Substitutions in a minibinder against a bromodomain

The target is a bromodomain-containing protein from a bilaterian animal, and the sequence used may represent just one of its domains.

Target sequence: MYSSYEYSYPHSKEQQPIDPEQLFMTLKNILQQVKSHAAAWPFQKPVDKCEAPDYYDHIKFPMDLKSMQDRLKNRYYVHKRIFTADMTRIFSNCRAYNDPDTEYYKCANTLEKFLHQKLKEFKLLD

Starting binder, 64 residues: MKLTEKQIEKYAKEIAKAFKKAIKEGGSLVKAFAKYLKKDLSKLNVSYKSKQKLFEKAKKLAEQ

Predicted structure:
Amino acid sequence: MYSSYEYSYPHSKEQQPIDPEQLFMTLKNILQQVKSHAAAWPFQKPVDKCEAPDYYDHIKFPMDLKSMQDRLKNRYYVHKRIFTADMTRIFSNCRAYNDPDTEYYKCANTLEKFLHQKLKEFKLLD
Amino acid sequence: MKLTEKQIEKYAKEIAKAFKKAIKEGGSLVKAFAKYLKKDLSKLNVSYKSKQKLFEKAKKLAEQ
Repeated sequence: MYSSYEYSYPHSKEQQPIDPEQLFMTLKNILQQVKSHAAAWPFQKPVDKCEAPDYYDHIKFPMDLKSMQDRLKNRYYVHKRIFTADMTRIFSNCRAYNDPDTEYYKCANTLEKFLHQKLKEFKLLD
Repeated sequence: MKLTEKQIEKYAKEIAKAFKKAIKEGGSLVKAFAKYLKKDLSKLNVSYKSKQKLFEKAKKLAEQ
């Protein structure tokens, strides 16, 4: 019947992805909406190395929405925390590089609020 | 693609017109900028630094 190992897996009230394919489709939907958001314009592609060498002196772990799309396609996002960690890195990099009074900083805050709303909507918020 | 100073001036003036309209209508500068990038500059693959310069210059022009 059942073994003692079933008591170790979550039956909690927490909202967790049940199915890897469902998680993939949900994250795909969220990423598409984030990429389509008006505040996403600073984050669509990697920062150009040749035109902004000082950026890579300050930002050791770059991330952007194109790179996240590629990772999604490669099934890298096997857990919600991996996806949210990459997205958070986009915003924290932006806030580390740019002054708080810049539009880039404001875009990061706006888009992060939008992401949290979507994570809540799809029951992926922890 | 890094935009020249002349290109920055040209495009910022065009974007400033969109910003002025957005301000008058109670709209969003961010939405106006994103629309302009997608429609008019998407093929140029404008660099991060050039986009920064465009937004700031267009905003300054629109607020004059």

The site comprises target residues A38, W41, Y55, Y97, E103, Y104 and C107 in helices, and P42, K45, P46, V47, E51, A52 and N98 in loops. All structures and binding effects described here are computed predictions, not experimental measurements. Each candidate is built from and compared with the template, the best design up to that point. Residues belong to the binder unless marked as the target's.

Candidate 1 introduces K49F/K51M/Q52R/E56D into helix 3 of the starting design, which has no reliable pose from which to read contacts. The set is predicted to improve binding and becomes the template. F49 lies against target V47, E51, A52 and Y97, and M51 against target W41. R52 hydrogen-bonds to target N98 and meets target Y104 through packing and a backbone hydrogen bond, while D56 also hydrogen-bonds to that tyrosine. Replacing two lysines with nonpolar residues plausibly suits this aromatic surface, although no single substitution can be credited.

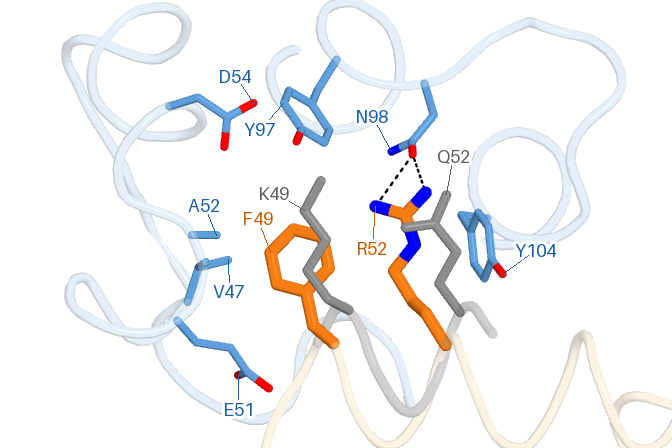
K49F and Q52R near target V47, E51, Y97, N98 and Y104, with old side chains gray, new ones orange and target residues blue. These views use one predicted model apiece and draw its polar contacts as dashes; a bond that most other predictions lack is treated as absent in the text.

Candidate 2, N45D/R52P, changes a loop asparagine that hydrogen-bonds to target K45 and the arginine that engages target N98 and Y104. It is predicted to impair binding, and the model no longer places the binder with confidence. Proline lacks arginine's hydrogen-bond donors and may distort helix 3, but the two effects are not separated.

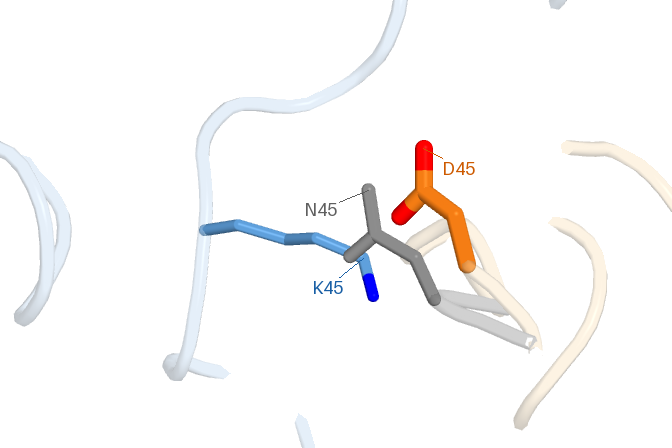
N45D beside target K45, with the variant laid onto the template's pose.

Candidate 3, Y48W, replaces a helix 3 tyrosine resting on target P42 and V47. It is predicted to boost binding and is carried forward. W48 hydrogen-bonds to the backbone of target P42 and contacts target V47 and Y55, while F49 loses touch with target V47 and A52. The larger indole probably fills this pocket better, with its NH supplying the hydrogen bond.

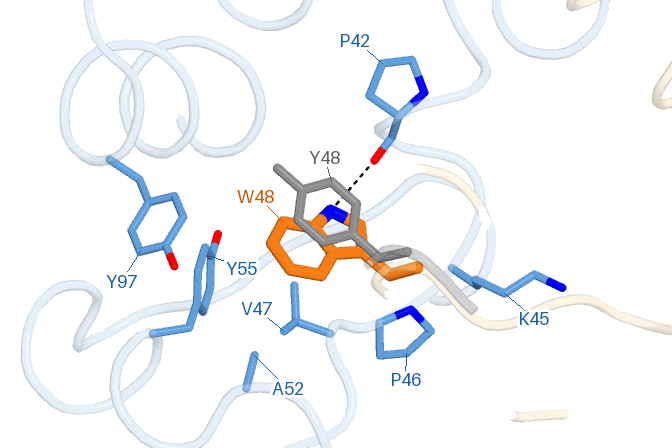
Y48W among target P42, V47, A52, Y55 and Y97.

Candidate 4, F33I/F49H, alters two phenylalanines, one in helix 2 against target W41 and the other against target E51. The pair is predicted to diminish binding sharply, leaving no dependable pose. Either the lost ring at 33 or the more polar ring at 49 could be responsible.

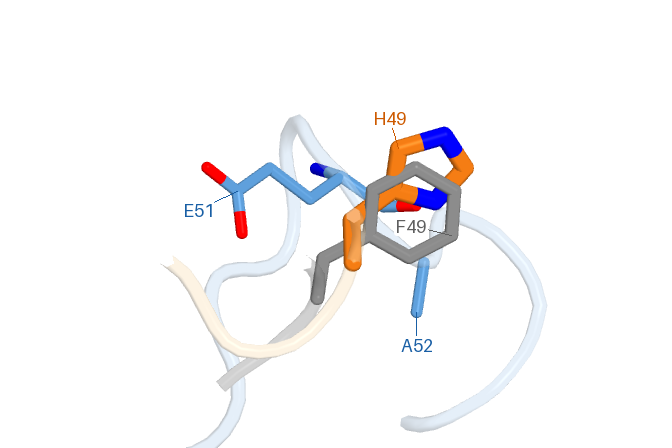
F49H near target E51 and A52.

Candidate 5 is K2S/V30A/A34L/R52S. In the template, K2 touches target E51, V30 touches target A38, A39 and C107, A34 touches target A38, and R52 engages target N98 and Y104. The combination is predicted to impair binding severely, and the pose becomes uncertain. Serine is probably too short to replace the arginine's contacts, though the other three changes may contribute.

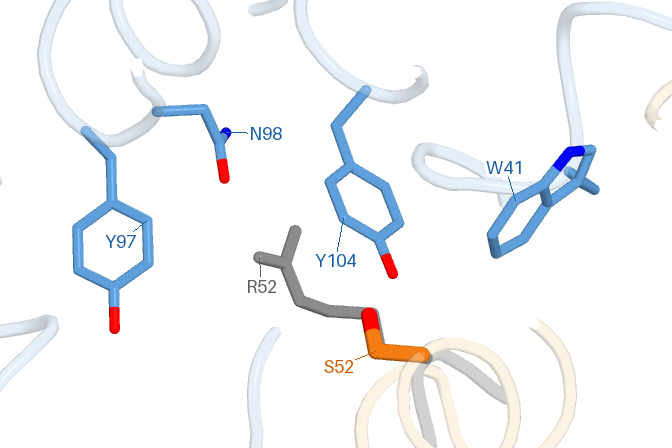
R52S near target Y97, N98 and Y104, with the variant laid onto the template's pose.

Candidate 6, V30S/N45D, changes the valine against target A38, A39 and C107 and the asparagine that makes backbone and side-chain hydrogen bonds with target K45. It is predicted to boost binding greatly and becomes the template. S30 hydrogen-bonds to target W41 and E103, and D45 keeps the backbone bond while forming a salt bridge with target K45. L37 draws away from target W41. Both new polar interactions plausibly help, and N45D's presence here points to R52P as the likelier problem in candidate 2.

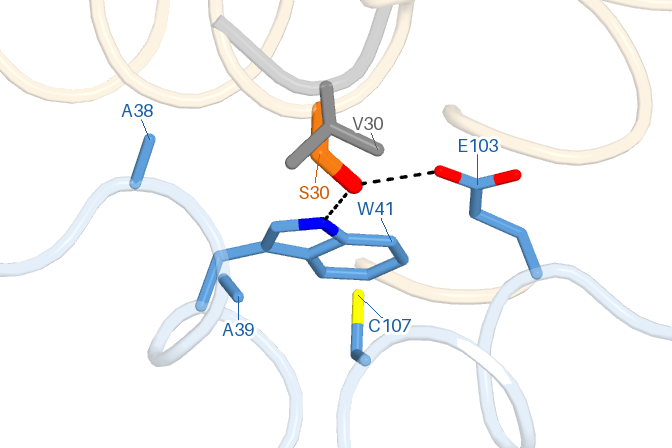
V30S among target A38, A39, W41, E103 and C107.

Candidate 7 is S30T/F33Y/S47Q/F49I. S30 hydrogen-bonds to target W41 and E103, and F33 lies on the same tryptophan; loop residue S47 hydrogen-bonds to target E51, which F49 also touches. These substitutions are predicted to diminish binding markedly. T30 still bonds to target E103 and gains packing on target A38, A39 and C107, but loses the bond to target W41. Q47 only grazes the target, and W48 leaves target Y97. Y33 and I49 keep their partners and L37 regains target W41, so the lost hydrogen bonds are a reasonable suspect.

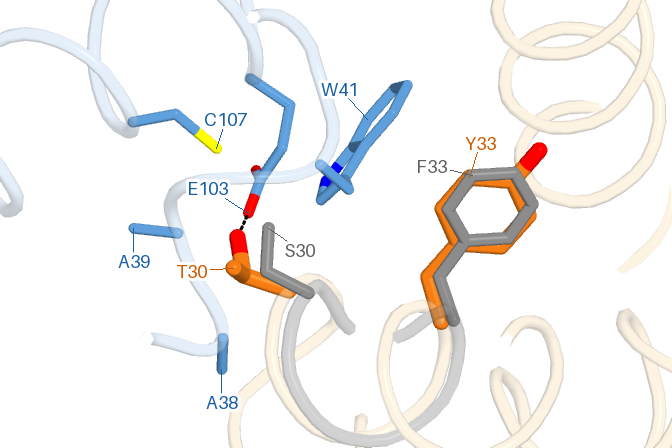
S30T and F33Y near target A38, W41, E103 and C107.

Candidate 8, F33A/F49Y, changes the rings that contact target W41 and E51, respectively. It is predicted to impair binding substantially. Y49 still meets target E51, but A33 makes no lasting contact. S30 also loses its hydrogen bond to target E103, and V46 its backbone bond to target K45. Removing the ring at 33 may loosen the wider interface, although its effect is not isolated.

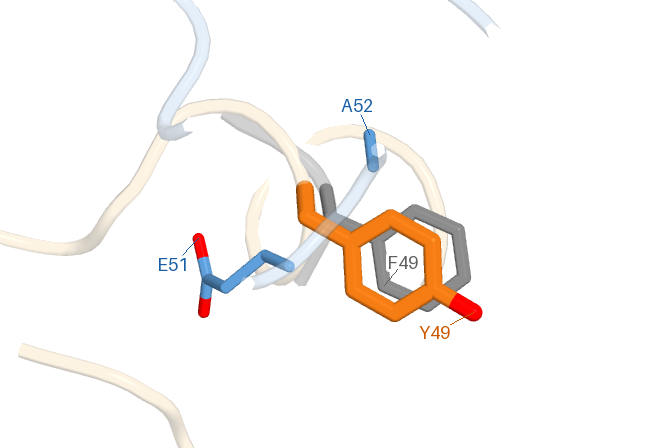
F49Y near target E51 and A52.

Candidate 9, F55Q, replaces a helix 3 phenylalanine that sits against target W41 and E103. This single change is predicted to diminish binding strongly, and no reliable pose remains. A flexible, polar glutamine probably cannot cover the target tryptophan as an aromatic ring does.

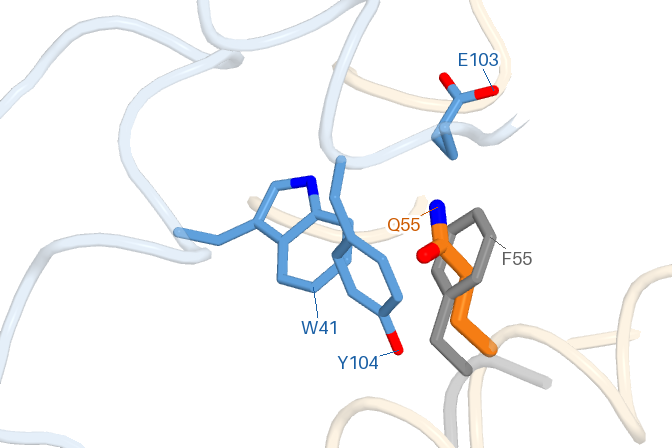
F55Q near target W41, E103 and Y104.

Candidate 10, R52E, reverses the charge of the residue engaging target N98 and Y104. It is predicted to impair binding severely, with the binder's position left unresolved. Glutamate is shorter than arginine and cannot donate side-chain hydrogen bonds, which likely costs these contacts.

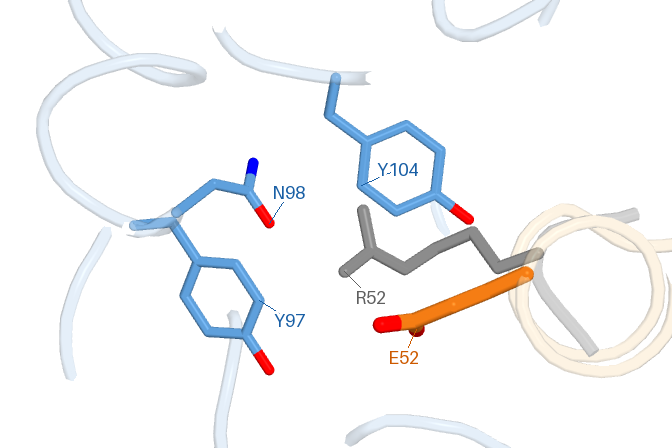
R52E near target Y97, N98 and Y104.

Candidate 11, D45V/R52E, pairs the same reversal with replacement of the aspartate that bridges to target K45. It too is predicted to diminish binding greatly and yields no settled pose. Valine cannot form a salt bridge, but R52E alone is enough to explain the result.

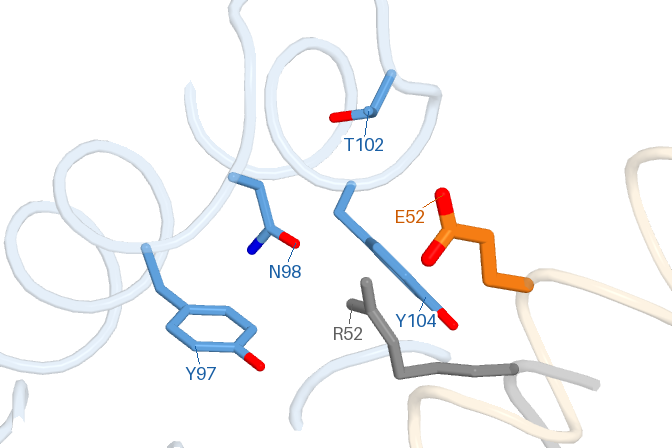
R52E near target Y97, N98, T102 and Y104.

Candidate 12, K2L, changes the lysine near the N-terminus that touches target E51. Binding is predicted to stay about the same, and the template is retained. L2 makes the same contact, suggesting that a positive charge matters little here.

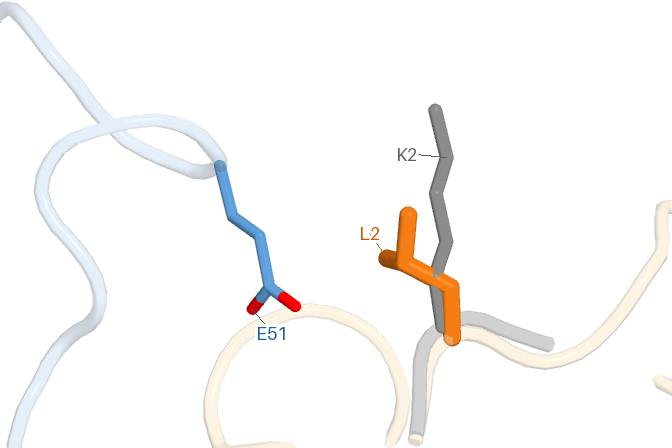
K2L beside target E51.

Candidate 13, F33A/R52Q, removes a ring from target W41 and restores the original glutamine in place of the arginine at target N98 and Y104. It is predicted to impair binding heavily, and the pose is again uncertain. Glutamine can donate hydrogen bonds but lacks arginine's reach and charge; the missing ring may also contribute.

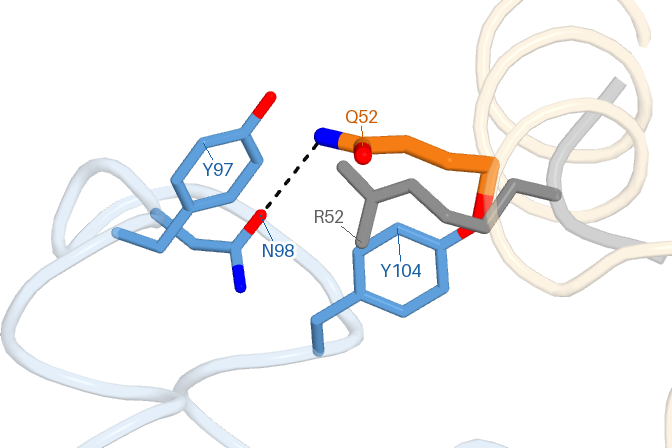
R52Q near target Y97, N98 and Y104.

Candidate 14, K2R/V46L, alters the lysine at target E51 and a loop valine with a backbone hydrogen bond to target K45. Predicted binding is essentially unchanged, and neither substitution is kept. Both contacts persist, consistent with a bond at position 46 that does not rely on the side chain.

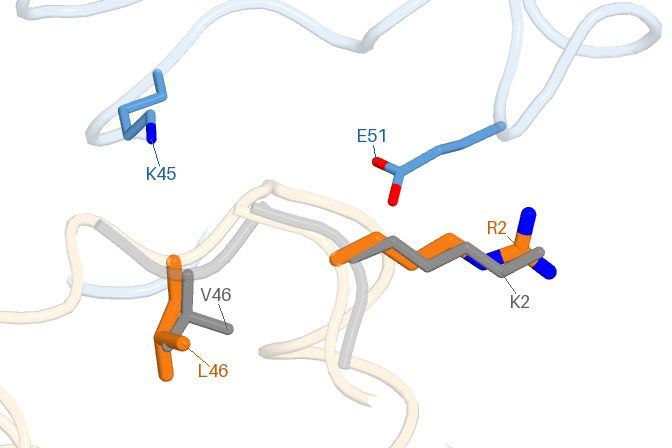
K2R and V46L near target E51 and K45.

Candidate 15, L37V/V46P, changes a helix 2 leucine that only brushes target W41, together with the same loop valine. It is predicted to improve binding and becomes the template. V37 has no persistent target contact, P46 retains the backbone bond, and D45 now also packs against target K45. Proline may stiffen the loop in a favorable shape, but the contacts do not establish which substitution helps.

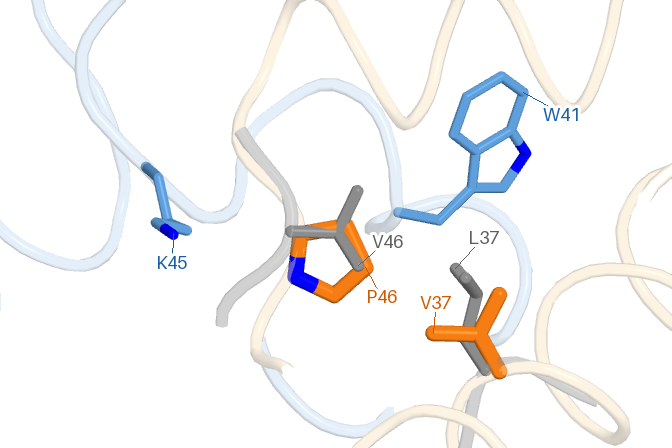
V46P and L37V near target K45 and W41.

Candidate 16, S30L/S50Y, replaces the serine bonded to target W41 and E103 and a helix 3 serine at the fringe of target E51. The pair is predicted to diminish binding sharply. L30 rests on target A38, A39 and C107, Y50 on target E51, and K59 on target E103. However, both S30 hydrogen bonds disappear, as do the W48 bond to target P42 and the contacts of K2 and K31. The added bulk may shift the binder enough to trade well-placed bonds for less useful packing.

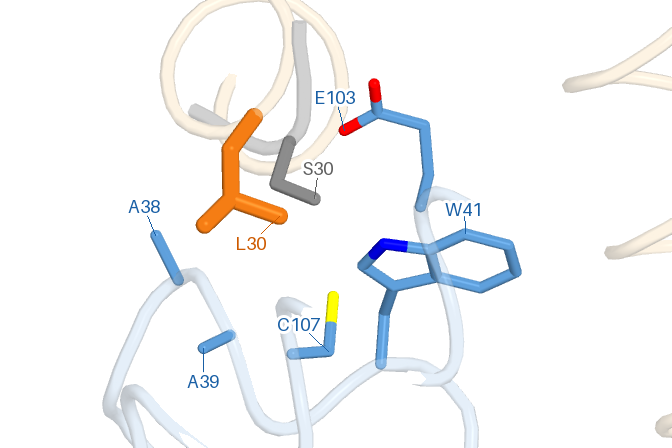
S30L among target A38, A39, W41, E103 and C107.

Candidate 17 is S30D/D45S/F49M/F55Y. S30 and F55 both contact target W41 and E103, D45 bridges to target K45, and F49 touches target E51. The set is predicted to impair binding. D30 still hydrogen-bonds to target W41 but brings a negative charge close to target E103, and S45 offers a hydrogen bond in place of the salt bridge. M49 and Y55 preserve their packing, M49 adding target A52, while P46 and R52 lose their backbone bonds to the target. Poorer charge matching is a plausible cause.

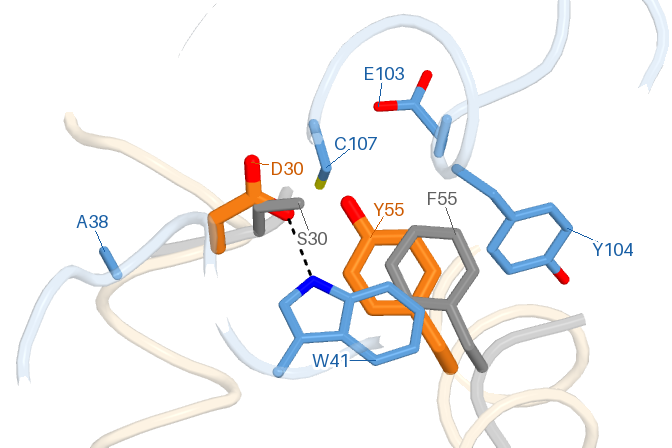
S30D and F55Y near target A38, W41, E103 and Y104.

Candidate 18 applies R52E to the current template, where the arginine still engages target N98 and Y104. The substitution is predicted to diminish binding greatly, and the pose cannot be assigned with confidence. The changes at 37 and 46 evidently do not compensate for losing the arginine.

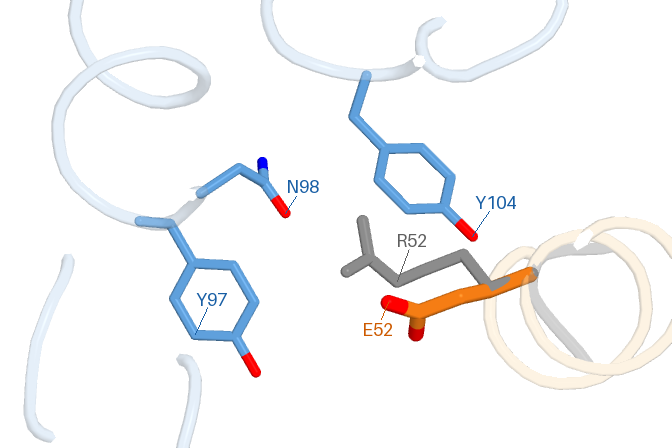
R52E near target Y97, N98 and Y104, with the variant laid onto the template's pose.

The best design overall is candidate 15, which carries V30S/L37V/N45D/V46P/Y48W/K49F/K51M/Q52R/E56D. It has a confidently modelled interface and is predicted to bind far better than the starting design.

Final binder: MKLTEKQIEKYAKEIAKAFKKAIKEGGSLSKAFAKYVKKDLSKLDPSWFSMRKLFDKAKKLAEQ

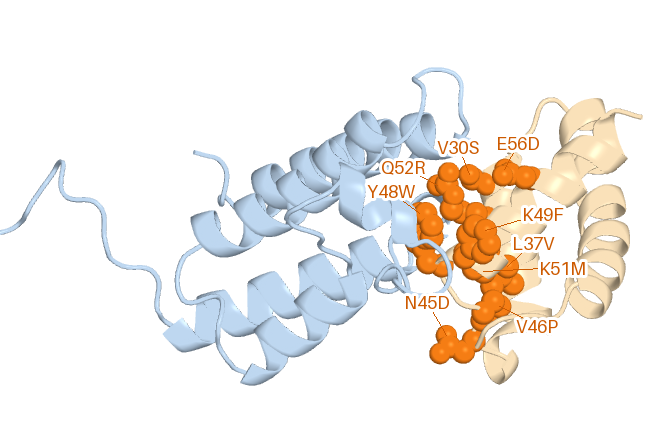
The whole final complex, with the target pale blue, the binder pale orange and side chains that differ from the start as orange spheres.

For this target, the predictions favor an interface centered on helix 3. The clearest preferences, each supported by a single substitution, are tryptophan at 48 in the pocket lined by target P42, V47, A52, Y55 and Y97, arginine at 52 reaching target N98 and Y104, and phenylalanine at 55 against target W41 and E103. Evidence from combined substitutions also favors F33 and M51 around target W41, a small hydroxyl at 30 bonding to target W41 and E103, and an aspartate at 45 paired with target K45, followed by proline. S47 and F49 at target E51, and D56 at target Y104, add further contacts, while position 2 tolerates lysine, arginine or leucine. The predictions argue most directly against glutamate at 52 and glutamine at 55, and more tentatively against other replacements of R52, loss of the ring at 33, and a bulky or acidic residue at 30.